# A helical minibinder against a VOC domain protein

The target was a VOC domain-containing protein from Actinomycetes, and the starting design was a 91-residue minibinder with three helices.

Target sequence: MDTTTTGTTGTTGTTTQPPRPRTVTWWELPVDDLDRAQAFYGPVLGWTFSPFGDEAGDYLGVSSGGELVGAVFRAPDAPREVGVRVYVLVDDLEAVLAATVEHGGTVKVPRSEVGGDMGWWAEVLDPDGRWLGLCTDDAPSAA

Starting design: GLSEEEREEAERFLRRQFRNMVKGYGFANIRLIQEYQESAEEESEEERERAYEEKARRVREDFKKKVKEYLEKLEELGVEDEDLSELYRYL

Structure prediction before any mutation:
Amino acid sequence: MDTTTTGTTGTTGTTTQPPRPRTVTWWELPVDDLDRAQAFYGPVLGWTFSPFGDEAGDYLGVSSGGELVGAVFRAPDAPREVGVRVYVLVDDLEAVLAATVEHGGTVKVPRSEVGGDMGWWAEVLDPDGRWLGLCTDDAPSAA
Amino acid sequence: GLSEEEREEAERFLRRQFRNMVKGYGFANIRLIQEYQESAEEESEEERERAYEEKARRVREDFKKKVKEYLEKLEELGVEDEDLSELYRYL
């Protein structure tokens, strides 16, 4: 039965199914200048760009292989060494936030609505202060 | 004309792109909120609020324009109104 033979993640004896993969669902790249970014990333990576808002907006959606996957946004004051900001999709946001604190991280922004039935997001810092975004489609558990 | 299989594939593709687009506008709104919060120290609250509201308005109007464009494409593929009803709530 296909439903009983899902892939193994290397855990033995503790669970009947592996946890769902936690993958990057969105990313954002701060840039100094949107025209220069398009001139570089377009030909180098084959990215195409669509403004969200008007043509003069500071936030461009990025498509790769025909799929909208992330964005570039104008933030010339962003530290040069901090590259792409990523949002990881998780199944149980509160468990991840609790684990963050347990393992020395910080919850910077707790569960917040994205709006328009588009799920929820949060922000954490790892123990070194590195930023990580989180998202979930799962509604909060009853309080 | 498209075959039934091609029509179904095109619909699946458009619905996926629609969901991706909705997600992308959600992140654009998150970015605007973050910009508003980050600018609190440098400008008057009235100037910051006005700038945020103007940008949010433009994002919202562009989003609704895109929603209408996707609805039109799905209708052109022959998708019935009752199968589009959940998408109308974004308008």

Helix 1 lay across the target's strands and made most of the contacts. Its Phe27 rested on target Trp26, Tyr87 and Cys135, flanked by Ala28 on target Phe52 and Tyr59 and by Ile30 on target Val114 and Trp121. Helix 2 met the target loop around Gly53, and helix 3 reached target Asp117.

All structures and outcomes here were computed, and none was measured in an experiment. Each variant was built on and compared with the current lead, initially the starting design. Changes always refer to binder residues.

## Helix 1 and the strand around target Trp26

The first variant combined V22A, K23V and I30D in helix 1. Val22 had touched target Met118, Lys23 had hydrogen-bonded to target Thr25 and leaned on Trp26, and Ile30 had covered target Val114 and Trp121. Computed binding was essentially unchanged, and the starting design remained the current lead. The binder shifted, Val23 kept only the Trp26 contact, and Ala22 and Asp30 hardly reached the target. A new contact between binder Phe27 and target Tyr59 may have offset these losses.

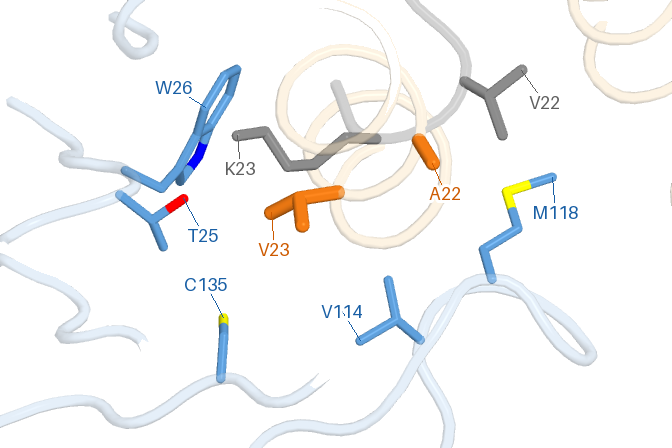
K23V and V22A near target Thr25, Trp26 and Met118, with old side chains in gray, new ones in orange and target residues in blue. Only one of the repeated predictions is pictured each time, with dashes for its possible hydrogen bonds; the text counts only contacts that most of the models share.

K23N, A28L and Y90T altered the same lysine, the alanine against target Phe52 and Tyr59, and a helix 3 tyrosine that grazed target Gly116 and Asp117. The calculation disfavored this variant. Asn23 lost the Thr25 hydrogen bonds and Thr90 had no lasting contact. Leu28 additionally reached target Ala56, though its bulk may have suited the site poorly.

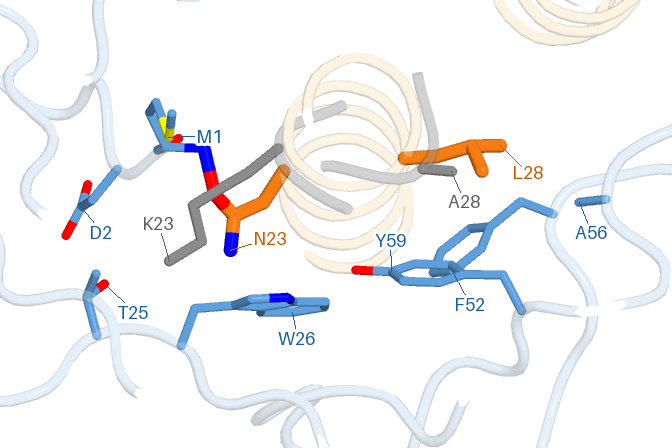
A28L and K23N with target Thr25, Trp26, Phe52, Ala56 and Tyr59.

Next came N20L, I33T and L74F. Asn20 had hydrogen-bonded to target Glu67 and touched Leu68, while Ile33 in helix 1 and Leu74 in helix 2 had no stable partner. Computed binding went up, and all three changes entered the current lead. Leu20 nestled against target Trp26 and Leu68, and binder Phe13 and Gln17 settled on target Glu67. Leucine suits that nonpolar patch and was a plausible contributor, although Thr33 and Phe74, still out of contact, could have acted indirectly.

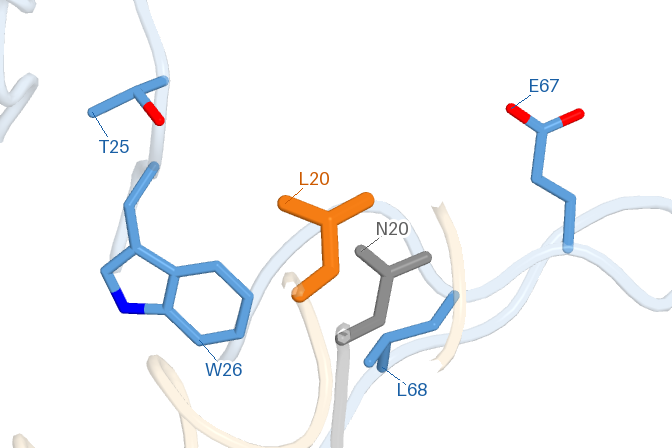
N20L beside target Thr25, Trp26, Glu67 and Leu68.

## The aromatic center and its flanking loops

D62L and R89K changed a helix 2 aspartate that hydrogen-bonded to the backbone of target Gly53 and a helix 3 arginine that formed a salt bridge with target Asp117. Computed binding went down. Leu62 lay against Phe52 and Gly53 but could not hydrogen-bond. Lys89 lost its hold on the target, and binder Tyr90 lost a backbone hydrogen bond to Asp117. The added nonpolar contact apparently did not repay these polar losses.

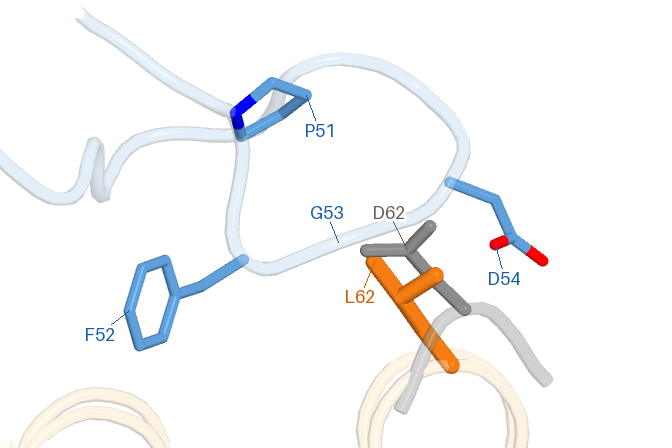
D62L beside target Pro51, Phe52, Gly53 and Asp54.

F27W, A28P and I30M went into the middle of helix 1. Phe27 had been surrounded by target Trp26, Tyr59, Tyr87, Trp121 and Cys135, with Ala28 on Phe52 and Tyr59, and Ile30 on Val114 and Trp121. The calculation strongly disfavored the variant and could not place it reliably. Tryptophan may have overfilled the pocket, and proline tends to break a helix, but the effects could not be separated.

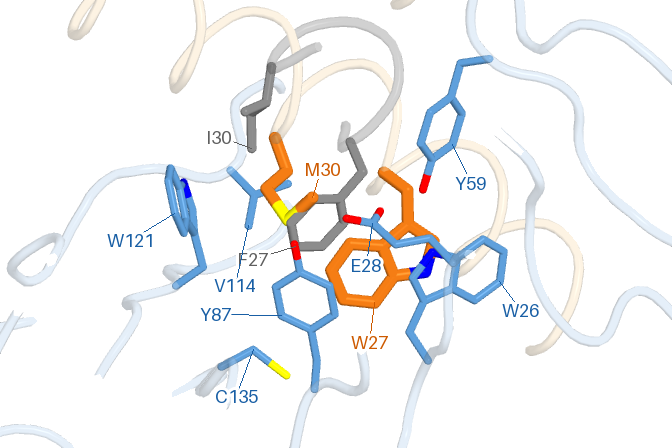
F27W and I30M among target Trp26, Tyr59, Tyr87, Val114 and Trp121.

L20N, N29Y and T33I restored two starting residues and enlarged another in helix 1. Leu20 had rested on target Trp26 and Leu68, while Asn29 and Thr33 had no consistent contacts. Computed binding fell. Tyr29 reached target Val114 and Met118, and Ile33 reached Trp121, yet Asn20 lost Trp26, and binder Phe13 and Gln17 left Glu67. This was consistent with a useful role for Leu20.

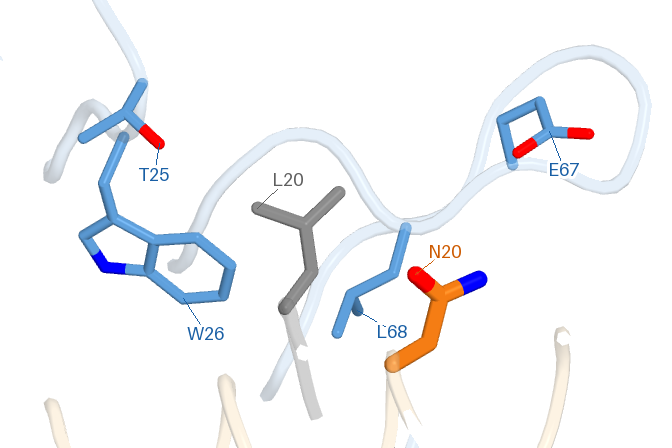
L20N near target Trp26, Glu67 and Leu68.

Another variant paired R31V with R89Y. In the current lead, Arg31 of helix 1 lay along target Tyr59 and Phe73, formed a salt bridge with Glu28 and hydrogen-bonded to Tyr87, despite the like charge of nearby Arg85. Binder Arg89 paired with target Asp117. The variant was disfavored by the calculation. Val31 still touched Tyr59 and Phe73, and Tyr89 touched Asp117, but both salt bridges were gone, which probably outweighed any relief from repulsion.

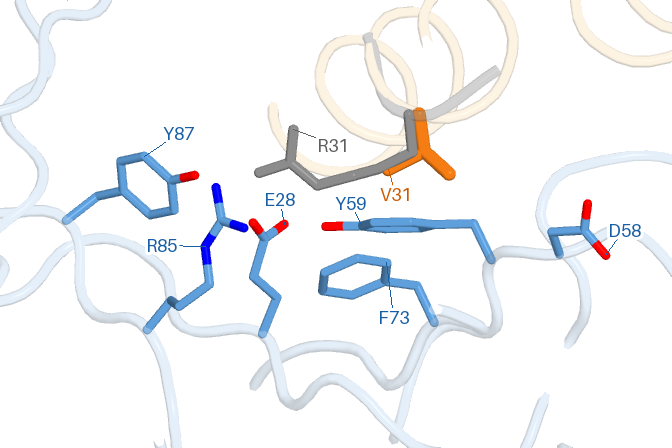
R31V among target Glu28, Tyr59, Phe73, Arg85 and Tyr87.

M21K, F27Y and I30Y replaced a helix 1 methionine that brushed target Phe52 and Leu68, the phenylalanine in the aromatic pocket, and the isoleucine on target Val114 and Trp121. Computed binding dropped sharply, and no dependable binding mode emerged. A buried hydroxyl at position 27, a bulky ring at 30 or the new charge at 21 could each have contributed.

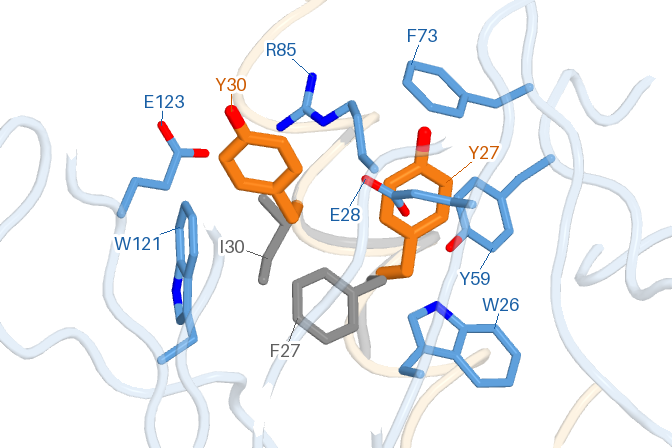
F27Y and I30Y, overlaid on the current lead's pose, with target Trp26, Glu28, Tyr59, Arg85 and Trp121.

R31Q and R58P removed the arginine paired with target Glu28 and a helix 2 arginine paired with target Asp54. The calculation disfavored the pair. Gln31 touched only target Asp58 and Tyr59, and Pro58 touched Glu55. Neutral side chains could not replace the salt bridges, and proline may also have distorted helix 2.

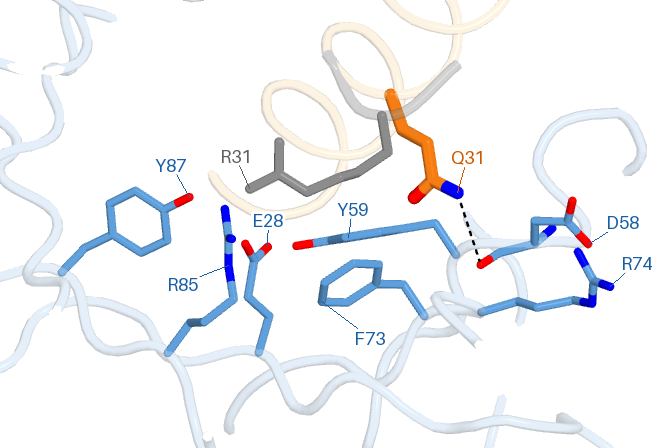
R31Q with target Glu28, Asp58, Tyr59, Phe73 and Tyr87.

G26S, R31K and Y90F were tested together. Gly26 in helix 1 had skimmed target Val114 and Met118, Arg31 had bridged to target Glu28 beside Tyr59 and Phe73, and Tyr90 had touched target Met118 and hydrogen-bonded to the Asp117 backbone. Computed binding held about level, so the current lead stayed. In a shifted pose, Ser26 met Met118 and Phe90 lost the hydrogen bond. Lys31 kept the salt bridge and both aromatic contacts, suggesting that a long, positive side chain was what this site needed.

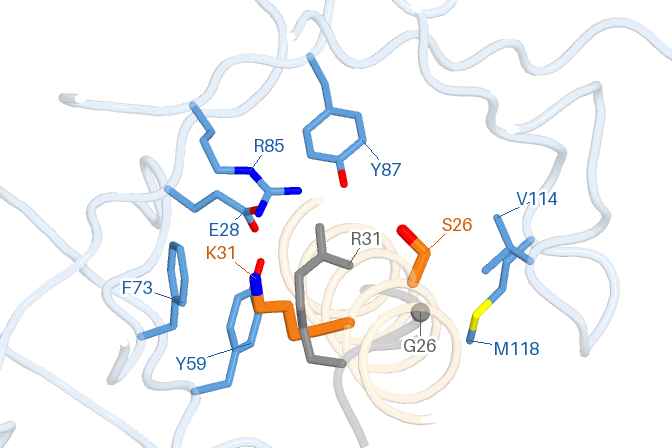
R31K and G26S with target Glu28, Tyr59, Phe73, Val114 and Met118.

R31F and R89K changed the binder's salt-bridge partners for target Glu28 and Asp117. Computed binding declined. Phe31 sat against target Asp58, Tyr59 and Phe73, while Lys89 only grazed Asp117. An aromatic ring seemed a poor substitute for charge, although R89K, present in an earlier disfavored variant too, may have shared the blame.

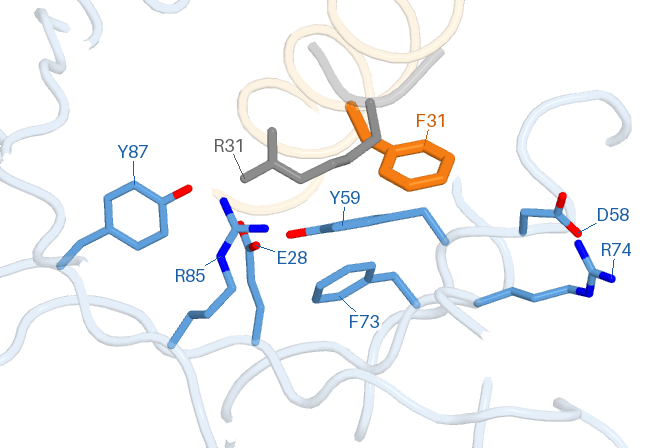
R31F among target Glu28, Asp58, Tyr59 and Phe73.

V22L and A28V enlarged two helix 1 side chains, which had touched target Met118 and the target's Phe52 and Tyr59, respectively. This combination was disfavored by the calculation. Both kept their partners, but binder Ile30 lost target Val114, and binder Arg31 lost its hydrogen bond to target Tyr87. The extra bulk may have held the helix slightly off the surface.

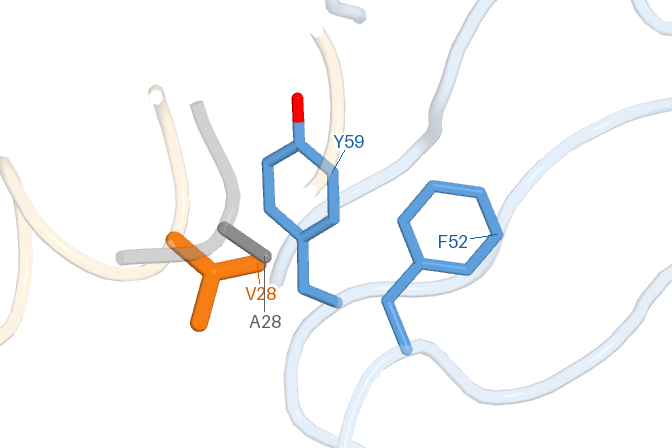
A28V against target Phe52 and Tyr59.

## Helix 2 and the loop around target Gly53

Y25F, F63I and K66Y involved a helix 1 tyrosine on target Phe52, a helix 2 phenylalanine on target Met118, and a helix 2 lysine just within reach of target Ser50 and Pro51. Computed binding went down. Phe25 stayed on Phe52, and Tyr66 joined it and hydrogen-bonded to the Pro51 backbone. However, Ile63 lost Met118, and binder Lys23 and Ile30 slipped off target Trp26 and Val114. Gains along one edge may have come at the center's expense.

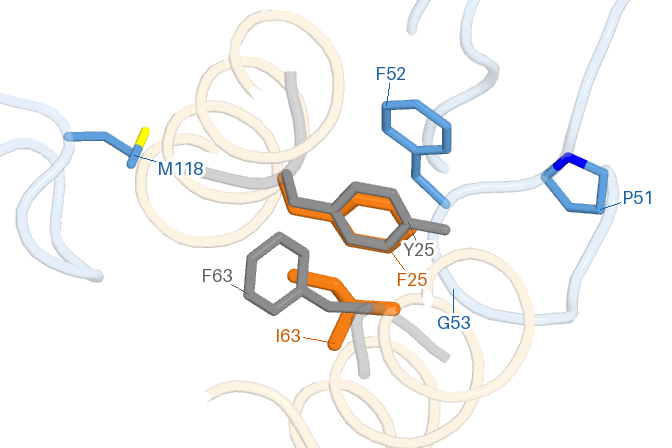
Y25F and F63I with target Pro51, Phe52, Gly53 and Met118.

The following variant carried Q37L in helix 1, with R58K and K73E in helix 2. Only Arg58 had a regular partner, through its salt bridge with target Asp54. The calculation favored this variant, which became the current lead. Lys58 paired with target Glu55 instead, Leu37 lightly touched target Val109 and Trp121, and Glu73 made no lasting contact. The binder shifted so that Lys23 hydrogen-bonded to target Thr25 again and Leu20 met target Glu67, while binder Phe13 and Gln17 left it. This reseating may have helped, but no single change could be credited.

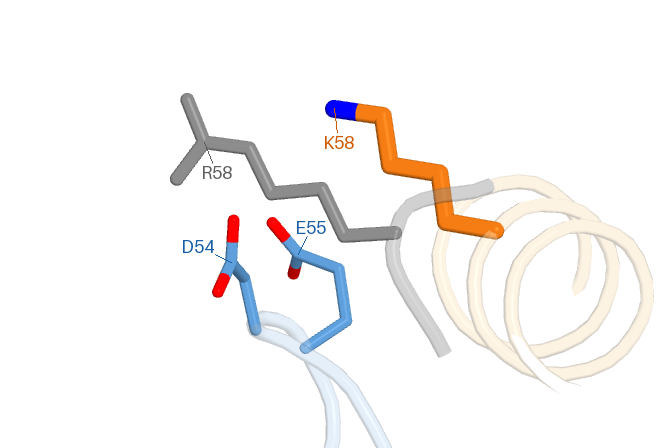
R58K beside target Asp54 and Glu55.

K23R and D62S altered the lysine holding target Thr25 and Trp26, and the aspartate bonded to the target Gly53 backbone. Computed binding decreased. Ser62 preserved its bond. Arg23 gained a salt bridge with target Asp137 but lost the hydrogen bond to the Thr25 backbone. The pose also moved, separating binder Thr33 and Gln34 from target Trp121 and Tyr87, which may have cost more than the salt bridge gave.

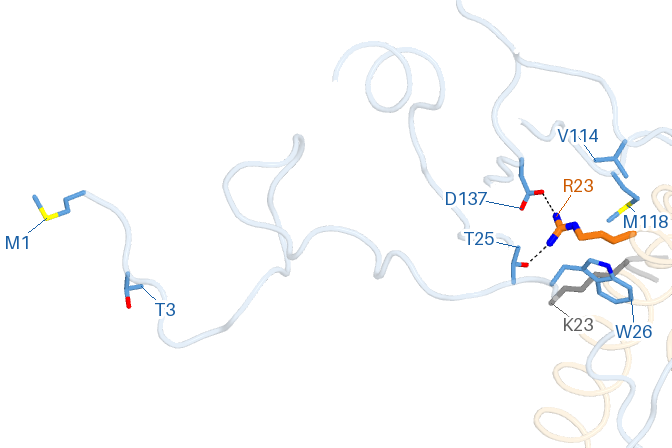
K23R with target Thr25, Trp26 and Asp137.

## Helix 1 from target Val114 to Leu68

G24P, Y25N and N29H replaced a glycine close to target Trp26, Phe52 and Leu68, the tyrosine on target Phe52, and an asparagine that now touched target Val114. The variant was heavily disfavored by the calculation, which found no trustworthy pose. Proline probably disrupted the helix where it ran close to the target, and losing the tyrosine ring may have compounded this.

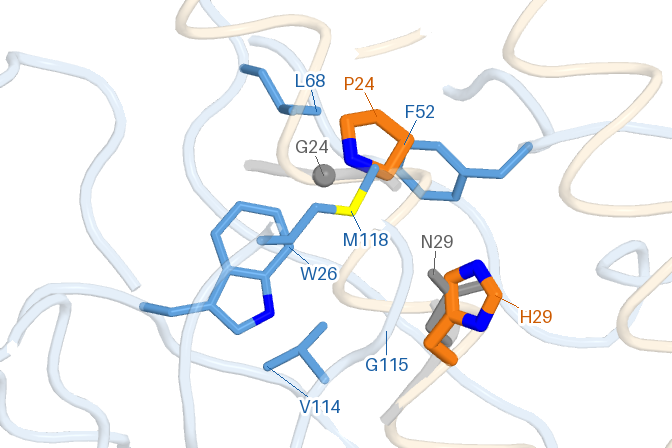
N29H and G24P, overlaid on the current lead's pose, near target Trp26, Phe52, Leu68, Val114 and Met118.

N29L and E49R changed the same asparagine beside target Val114 and a helix 2 glutamate with no stable target contact. Computed binding rose, and both changes were carried into the current lead. Leu29 spanned target Val114 and Met118, binder Arg60 gained a hydrogen bond to the Val114 backbone, and binder Tyr90 settled on target Asp117. Leucine favors helices and matched this nonpolar patch, making it the likelier cause. Arg49 remained out of contact, though an indirect effect was possible.

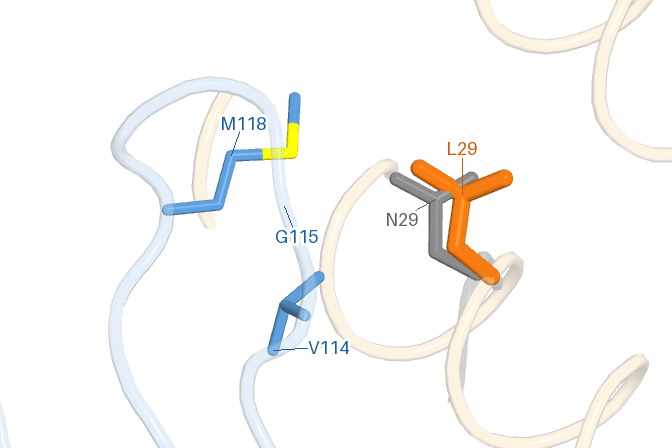
N29L against target Val114, Gly115 and Met118.

Y25E, A28L and I30M changed the residues resting on target Phe52, on Phe52 and Tyr59, and on Val114 and Trp121, respectively. Computed binding fell steeply. Glu25 lay against target Phe52 and Met118, Leu28 traded Phe52 for Ala56, and Met30 kept its partners. Binder Lys23 lost its hydrogen bonds to target Thr25. A charge on a nonpolar surface, together with crowding at position 28, was a plausible explanation.

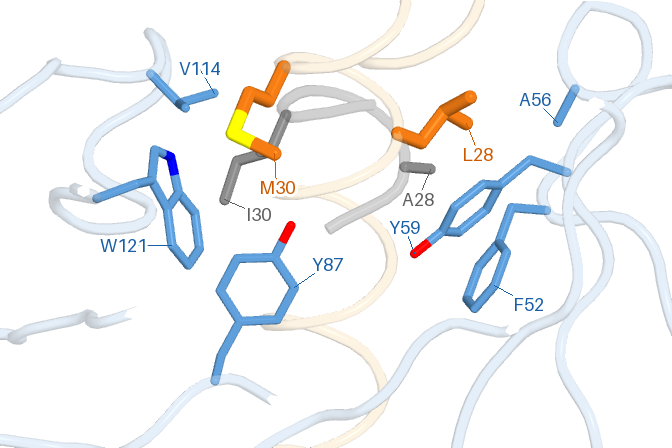
I30M and A28L with target Phe52, Ala56, Tyr59, Val114 and Trp121.

L20Q and T33A replaced side chains that now touched target Glu67 and Trp121, respectively. The calculation disfavored the variant. Gln20 contacted target Leu68 and hydrogen-bonded to its backbone, while Ala33 scarcely reached Trp121. Reduced nonpolar contact at either position may have outweighed the new bond.

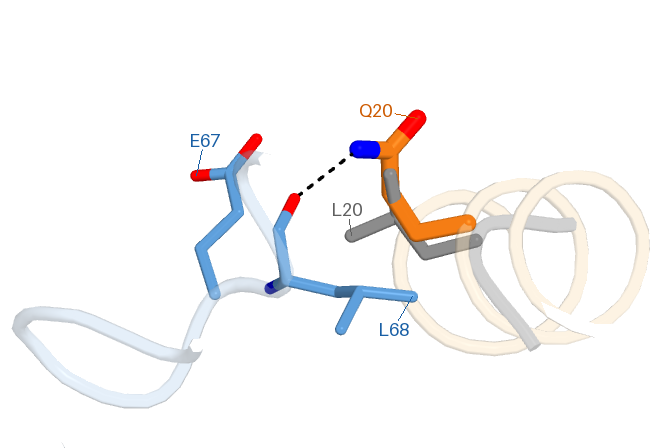
L20Q beside target Glu67 and Leu68.

## What the target wants from a binder

The best design overall carried N20L, N29L, I33T, Q37L, E49R, R58K, K73E and L74F. Its computed binding was far above that of the starting design, and its interface was predicted with confidence.

Final design: GLSEEEREEAERFLRRQFRLMVKGYGFALIRLTQEYLESAEEESEEERRRAYEEKARKVREDFKKKVKEYLEEFEELGVEDEDLSELYRYL

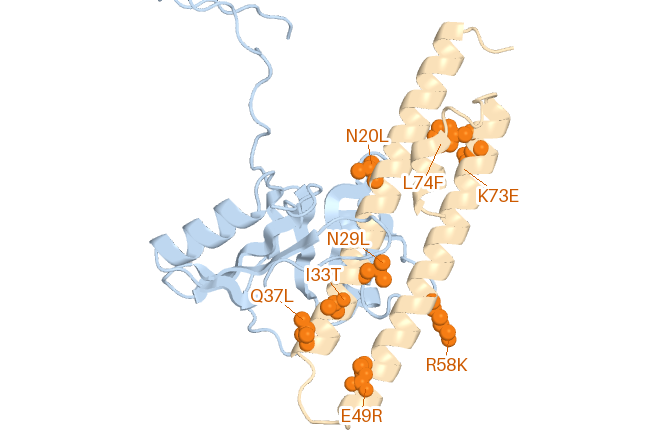
The final complex, with the target in pale blue, the binder in pale orange and side chains that differ from the start as orange spheres.

Every variant contained several changes, so preferences at single positions remain inferences. The predictions favored a closely fitting helix 1, with Phe27 on target Trp26 and Tyr87, small Ala28 on target Phe52 and Tyr59, and aromatic Tyr25 on target Phe52. Leucine suited position 29, on target Val114 and Met118, and position 20, by target Glu67 and Leu68. Ile30 covered target Val114 and Trp121, although one variant tolerated aspartate there.

Around this core, the predictions favored a long, positive side chain at binder position 31, near target Glu28, and a positive one at 58, by the acidic loop. The best design also kept Lys23 on target Thr25, Gln34 on target Arg85, Tyr87 and Glu123, Asp62 on target Gly53, Phe63 on target Met118, and Arg89 paired with target Asp117.

The predictions argued against prolines in the contacting helices, larger side chains at binder positions 27, 28 and 30, nonaromatic polar residues at 25, neutral residues at 31, and replacing Arg89. New contacts seldom made up for losing those that seated helix 1.